The target was the bacterial UPF0235 protein CfE428DRAFT_3040.

Target sequence: MIGKAILRLRIVPNARRSEVVGVHGDAVKVKVQAPAMDGKANEALRDFLAEVLTVPARAVEIVAGEKSRDKVVAIADLETDEARRRLLGKSQP

Starting nanobody, numbered sequentially along the chain: QVQLVESGGGLVQAGGSLRLSCTASGYTSDPFIMAWYRQAPGKERELVAAIIIDGSTDYADSVKGRFTISRDNTKNTVSLQMDSLKPEDTAVYYCNAKLWRDGGPLYEDFWGQGTQVTVSS

Co-folded model of the target and the binder:
Amino acid sequence: MIGKAILRLRIVPNARRSEVVGVHGDAVKVKVQAPAMDGKANEALRDFLAEVLTVPARAVEIVAGEKSRDKVVAIADLETDEARRRLLGKSQP
Amino acid sequence: QVQLVESGGGLVQAGGSLRLSCTASGYTSDPFIMAWYRQAPGKERELVAAIIIDGSTDYADSVKGRFTISRDNTKNTVSLQMDSLKPEDTAVYYCNAKLWRDGGPLYEDFWGQGTQVTVSS
């Protein structure tokens, strides 16, 4: 139970590759290698976050902003501060 | 056990305002998100506004600048102030709460029964 994370993300679709690029206010800004259409960007985002955070893809759920660039994501078995540290450590804006 | 009760719906003229309220009871921990959804006839249910336990908010593009979500944890109430209402806002509005779970799914959704909002032109 301990270690459920909530992340606010700002998404930039249509990138050459997925990567964390810094912060946008309280959100982590993430480029996503996928078109801006439908669920492709969301699926790419889930896969990318799972890889970076070292959690299963099913542990990552978009809980708000599914059709928006401003998304809220829930992560199982990870604390919010640790999730942010892993994401921003990869980017070092 | 968990119950969400909406109030504040009704009939209002375009340009007018309404304030929806949702009172939650029966949960043992604070929801990590409380939200308002709406469903118009013939349309899919859509997110209107959400408020996260840290106080941050998220809004559908169609309501940004017109609607304001707020939360009072001491009264277990989430509210939606709806200003500059348009006929397109006509829908049943549902309160939603997401609570973390131990084991099984990551969280559990709870829904109110809905309250009708009708905006006449």
């Amino acid at each position: 139970m301990i270690g459920k994370a909530i992340l606010r993300l700002r998404i930039v679709p249509n990138a050459r590759r997925s990567e964390v690029v810094g912060v946008h206010g309280d959100a982590v800004k993430v480029k996503v290698q996928a078109p801006a259409m439908d669920g492709k960007a969301n699926e790419a985002l889930r896969d990318f976050l799972a890889e970076v955070l070292t959690v299963p893809a099913r542990a990552v759920e978009i809980v708000a902003g599914e059709k928006s660039r401003d998304k809220v994501v829930a992560i199982a078995d990870l604390e919010t501060d640790e999730a942010r540290r892993r994401l921003l450590g990869k980017s070092q804006p | 056990q968990v119950q969400l009760v909406e109030s504040g719906g009704g009939l209002v003229q375009a340009g007018g305002s309404l304030r929806l309220s949702c009172t939650a009871s029966g949960y043992t921990s604070d929801p990590f998100i409380m939200a308002w959804y709406r469903q118009a006839p013939g349309k899919e249910r859509e997110l209107v506004a959400a408020i996260i336990i840290d106080g941050s908010t998220d809004y559908a593009d169609s309501v940004k600048g017109r609607f304001t979500i707020s939360r009072d944890n001491t009264k277990n109430t989430v509210s939606l102030q709806m200003d500059s209402l348009k006929p397109e806002d006509t829908a049943v509005y549902y309160c939603n709460a997401k609570l973390w779970r131990d084991g099984g799914p990551l969280y559990e959704d709870f829904w109110g029964q809905g309250t009708q909002v009708t905006v006449s032109s």

All structures and effects on binding described here came from computational prediction, and none was measured.

The first variant changed Arg101 to Gln in the nanobody's CDR3 and was predicted to be harmless, with no clear advantage. The arginine had only grazed the target's Lys4, whereas the glutamine formed a backbone hydrogen bond with it. Neither that bond nor the removal of a positive charge near the lysine made an appreciable difference, and the starting design remained the current lead.

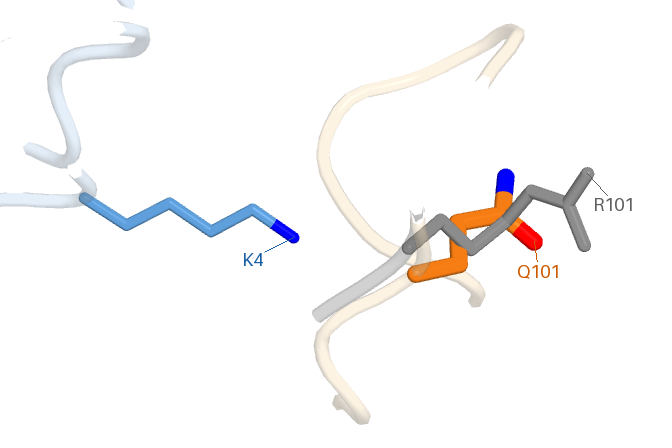
Arg101 to Gln beside the target's Lys4, with the old side chain in gray, the new one in orange and target residues in blue. Here and below, any dashes link polar atoms that lie close in one sampled model; the text follows the consensus of the predictions, so the two can differ.

With Tyr107 to Phe, also in CDR3, the modelled interface deteriorated. The tyrosine had rested against the target's Val63, and the variant could not be placed reliably on the target. Phenylalanine keeps the ring and lacks only the hydroxyl, so that group seemed to matter, although a hydrophobic contact with valine did not explain why. Tyr107 was retained.

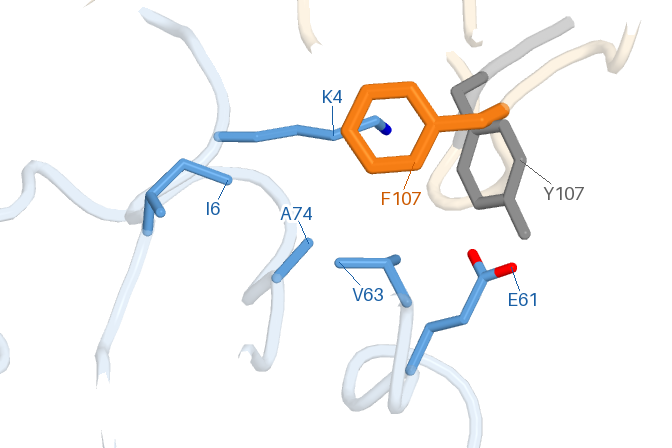
Tyr107 to Phe, shown with target residues including Glu61, Val63 and Ala74.

Mutating Ser56 to Glu in CDR2 was predicted to be harmful. The serine had lain at the edge of contact with the target's Arg8, and the glutamate left the binding arrangement uncertain. An acid might have been expected to pair with arginine, but the longer, charged side chain may have been hard to accommodate here. The mutation was discarded.

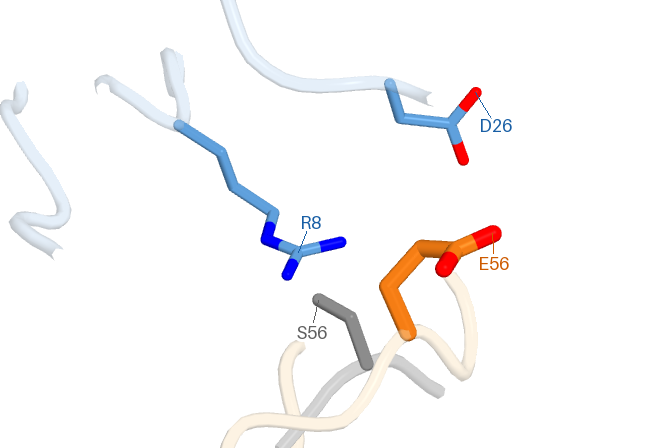
Ser56 to Glu, with the target's Arg8 and Asp26.

Computed binding was essentially unchanged by Arg101 to Ala. As with glutamine, a marginal contact with the target's Lys4 gave way to a backbone hydrogen bond. Since arginine, glutamine and alanine fared alike, the side chain at this position probably contributed little, and the current lead kept its arginine.

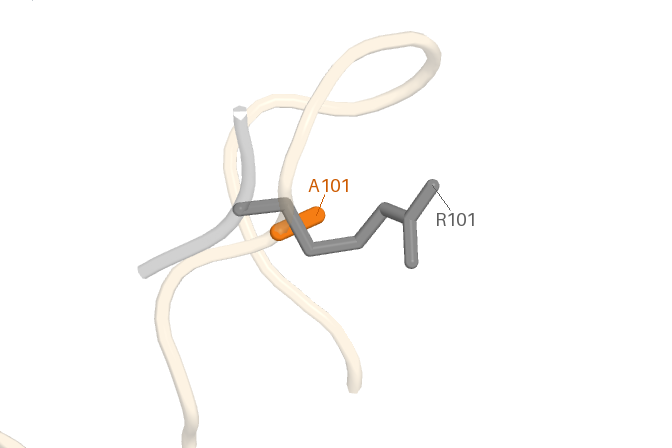
Arg101 to Ala, with no target residue near enough to be drawn.

The modelled interaction got weaker when CDR2 residue Ile52 was changed to Thr. The isoleucine had nestled against Ile6 and Val72, two hydrophobic strand residues of the target, while the variant yielded no dependable model of the complex. Threonine is also branched, but it is shorter and carries a hydroxyl, so it probably covered this nonpolar surface less well. Ile52 stayed.

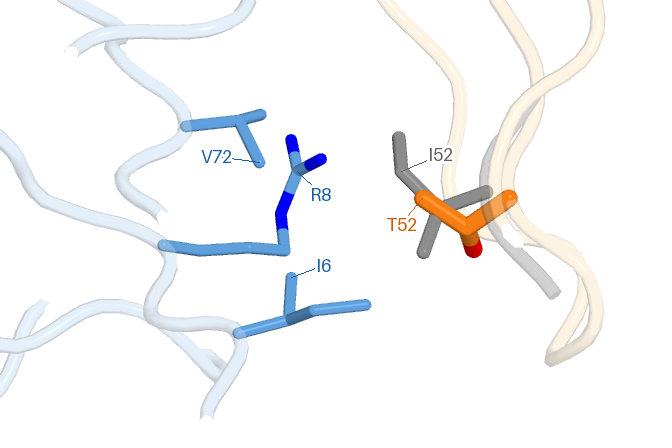
Ile52 to Thr laid onto the earlier design's pose, with the target's Ile6, Arg8 and Val72.

Asp102 to Pro, in CDR3, was predicted to be damaging and was not kept. The aspartate had made only glancing contact with the target's Met1 and Lys4, yet with proline the nanobody's position became doubtful. Proline restricts the backbone and removes an amide hydrogen, and here it also eliminated a negative charge near a lysine. Either a disturbed loop or the lost charge could have been responsible.

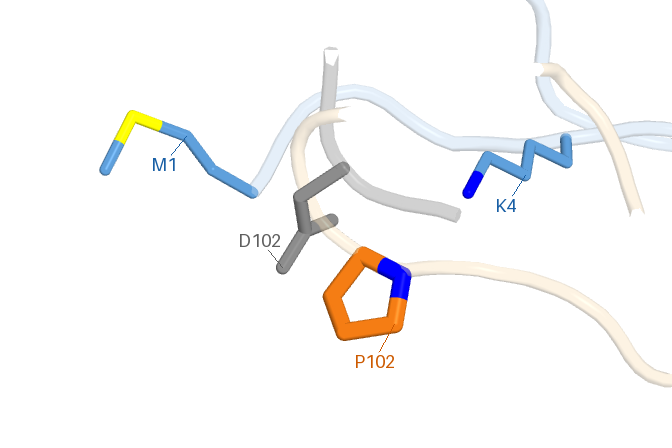
Asp102 to Pro, with the target's Met1 and Lys4.

The modelled interface improved with Trp100 to Phe in CDR3. The tryptophan had lain against the target's Lys4, Ile6 and Ala74, and the phenylalanine preserved these contacts while adding one with Met1. The smaller ring may have settled more comfortably among these residues while still offering a flat hydrophobic face. This variant became the current lead.

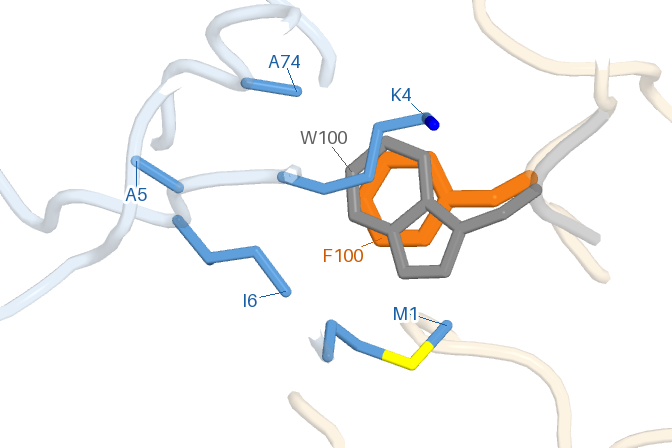
Trp100 to Phe, with the target's Met1, Lys4, Ala5, Ile6 and Ala74.

On this background, Ser56 to Gly was predicted to be tolerated, without a clear gain. The serine leaned on the target's Arg8 in the current lead, and glycine gave up most of that contact, while the nanobody's Ile52 came to touch Arg8. The loss and the gain may have offset each other, and the serine was left in place.

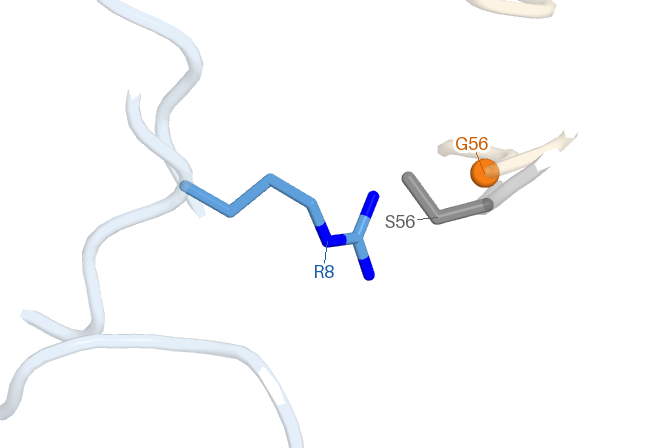
Ser56 to Gly, with the target's Arg8.

Leu106 to Met, in CDR3, left the modelled interaction about as strong as before. Methionine kept the leucine's contacts with the target's Lys4, Glu61, Ala74 and Ala76 and also reached Ala59. Elsewhere, the nanobody's Asp58 came close to the like charge of the target's Asp70. The site evidently accepted another hydrophobic side chain of similar size, but the added reach brought no net benefit and Leu106 was retained.

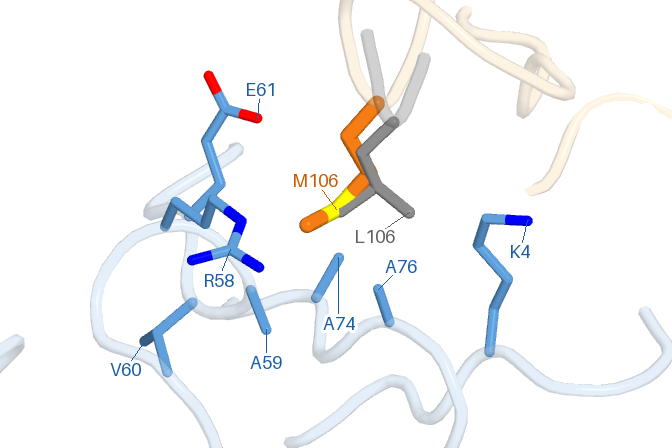
Leu106 to Met, with target residues including Lys4, Ala59, Glu61, Ala74 and Ala76.

Computed binding went down sharply with Asp58 to Arg in CDR2. The aspartate had formed a salt bridge with the target's Arg8, and no trustworthy arrangement emerged for the variant. Reversing the charge removed that pairing and would have set a bulky positive side chain against another, a likely reason for the large loss. The mutation was rejected.

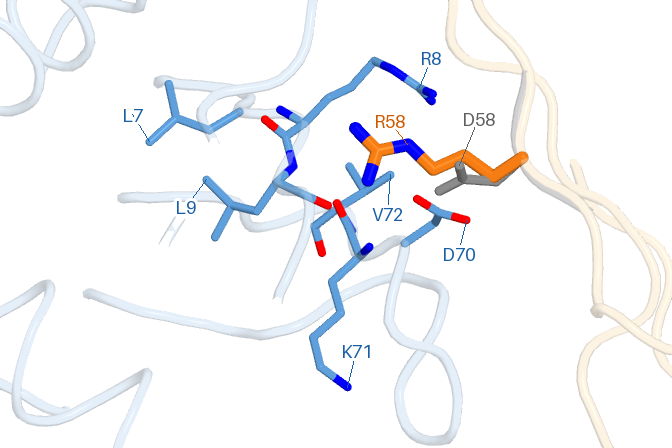
Asp58 to Arg laid onto the earlier design's pose, with target residues including Arg8, Asp70 and Val72.

Leu106 to Glu was predicted to be highly damaging and was likewise set aside. The leucine had sat among the target's Lys4, Glu61, Ala74 and Ala76, whereas the variant's placement was unresolved. Glutamate would have brought a charge against the nonpolar alanines and close to the acidic Glu61, and any attraction to Lys4 apparently failed to compensate.

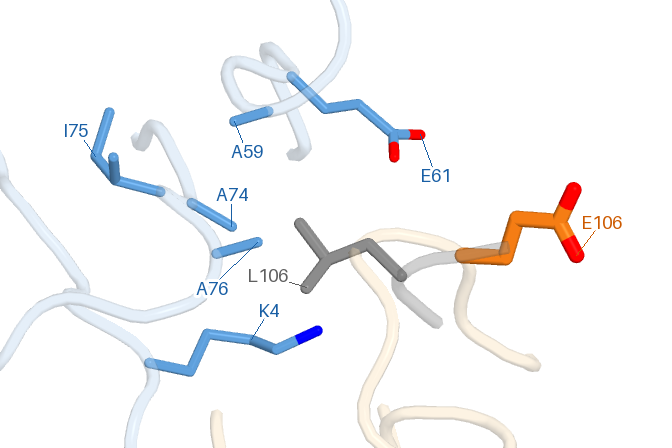
Leu106 to Glu, with target residues including Lys4, Glu61, Ala74 and Ala76.

When Phe100 was changed to Leu, the modelled interface deteriorated markedly. The ring had spanned the target's Met1, Lys4, Ile6 and Ala74, and with leucine the complex could not be modelled with confidence. Hydrophobicity alone therefore seemed insufficient at this position, where the broad, flat surface shared by phenylalanine and tryptophan probably mattered. The current lead kept Phe100.

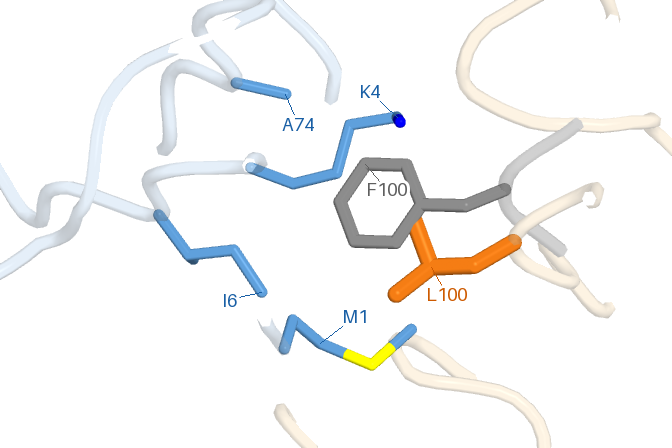
Phe100 to Leu laid onto the earlier design's pose, with the target's Met1, Lys4, Ile6 and Ala74.

Leu106 to Asp made the modelled interaction much weaker. No reliable binding mode was found to replace the one in which leucine met the target's Lys4, Glu61, Ala74 and Ala76, and the mutation was dropped. Both acids had now fared badly where methionine was accepted, which suggested that the difficulty lay in charge and lost hydrophobic surface more than in side-chain length.

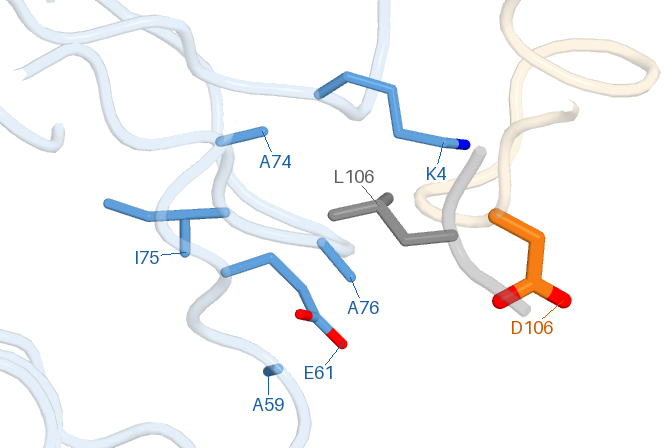
Leu106 to Asp laid onto the earlier design's pose, with target residues including Lys4, Glu61, Ala74 and Ala76.

In CDR1, Phe32 to Arg was predicted to be very harmful. The phenylalanine had covered the target's Ile6 and Val63, and the arginine variant had no well-defined position on the target. These aliphatic residues offer nothing to balance a positive charge, so the flexible, strongly hydrated arginine was probably a poor substitute for the ring. Phe32 was kept.

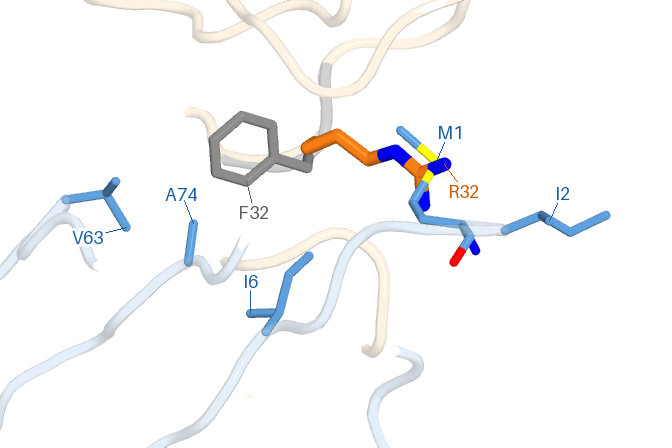
Phe32 to Arg, with target residues including Ile6, Val63 and Ala74.

The neighbouring mutation Ile33 to Leu was predicted to be advantageous. Isoleucine had touched the target's Val63 and Val72, while leucine touched only Val72, and the nanobody's Ile52 gained a contact with the target's Arg8. The two residues differ in branching rather than size, so a subtle adjustment of fit was plausible, although the contacts alone did not account for the gain. The variant, carrying Leu33 and Phe100, became the current lead.

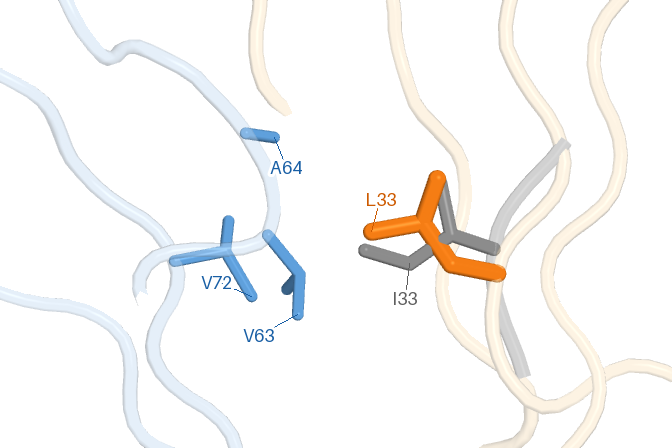
Ile33 to Leu, with the target's Val63, Ala64 and Val72.

Ser56 to Gly was then tested on this new background, and computed binding went up substantially. Once again the serine's contact with the target's Arg8 dwindled to a light touch, but this time the nanobody's Asp58 came to rest against the target's Asp70. A meeting of two acids did not readily explain the improvement. Glycine's small size and backbone freedom may have let CDR2 settle better, consistent with the poor result for glutamate. Because the same mutation had been neutral with Ile33, its benefit appeared to depend on Leu33. Gly56 was carried into the current lead.

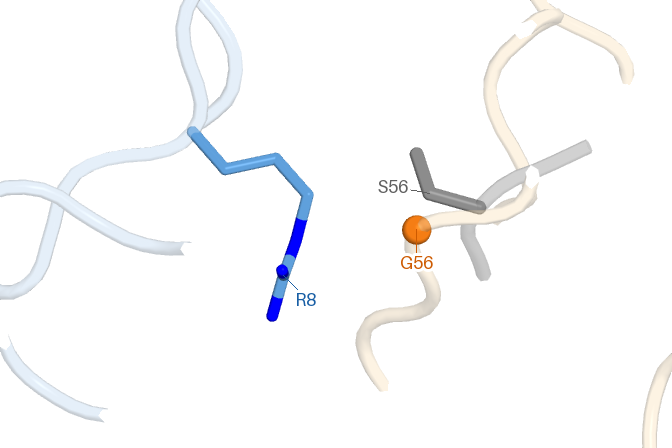
Ser56 to Gly in the Leu33 design, with the target's Arg8.

Tyr107 to Phe was also revisited, and the modelled interaction got much weaker. In the current lead the tyrosine lay against both Glu61 and Val63 of the target, whereas phenylalanine retained only Val63. The hydroxyl may have given the ring a polar edge suited to the glutamate, though no hydrogen bond was identified. Having been preferred on both backgrounds, tyrosine remained.

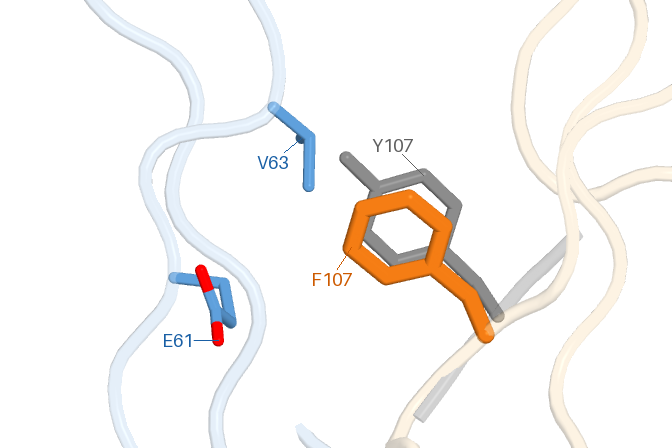
Tyr107 to Phe, with the target's Glu61 and Val63.

Phe100 to Gln was predicted to be severely damaging and was not adopted. The phenylalanine had contacted the target's Met1, Lys4, Ile6 and Ala74, and glutamine left the complex without a credible geometry. A flexible polar amide was presumably ill suited to this largely nonpolar patch. Together with the leucine result, this pointed to a need for an aromatic ring.

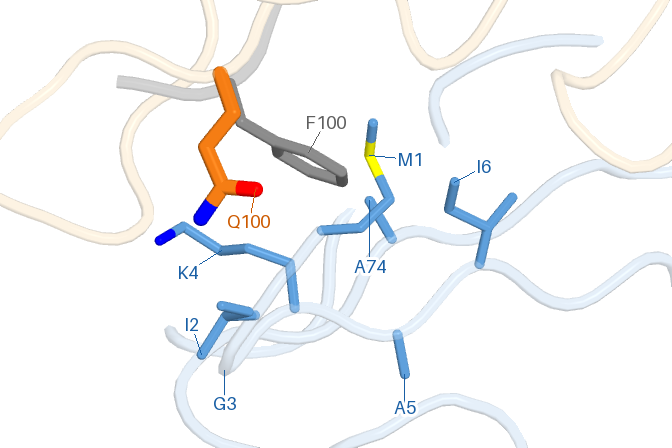
Phe100 to Gln laid onto the earlier design's pose, with target residues including Met1, Lys4, Ile6 and Ala74.

The best design overall combined Trp100 to Phe, Ile33 to Leu and Ser56 to Gly. Its computed binding was far better than that of the starting nanobody, although its interface was predicted with only moderate confidence.

Final sequence: QVQLVESGGGLVQAGGSLRLSCTASGYTSDPFLMAWYRQAPGKERELVAAIIIDGGTDYADSVKGRFTISRDNTKNTVSLQMDSLKPEDTAVYYCNAKLFRDGGPLYEDFWGQGTQVTVSS

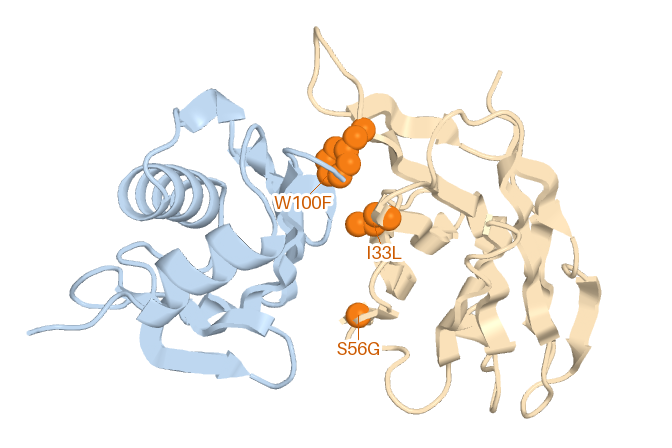
The whole final complex, with the target in pale blue, the nanobody in pale orange and the side chains that differ from the start as orange spheres.

Taken together, the predictions favored a binder that covered the target's hydrophobic strand residues Ile6, Val63, Val72 and Ala74 with well-fitted nonpolar side chains. On the nanobody, this meant an aromatic ring at position 100, preferably phenylalanine, along with Phe32, Leu33, Ile52 and either leucine or methionine at 106. Position 107 was better served by tyrosine than by phenylalanine where it met the target's Glu61 and Val63. Glycine was favored at 56 once Leu33 was present, while position 101 accepted each side chain tried.

Charge was favored where it had a partner, most clearly in the salt bridge from the nanobody's Asp58 to the target's Arg8. The final model also paired the nanobody's Asp102 with the target's Lys4, and its framework residues Glu44 and Lys64 with the target's Lys67 and Asp70, respectively, though the framework pairs were never tested by mutation. The predictions argued against charged or polar replacements at hydrophobic positions 32, 52, 100 and 106, and against losing the ring at 100, reversing the charge at 58, or introducing glutamate at 56 or proline at 102.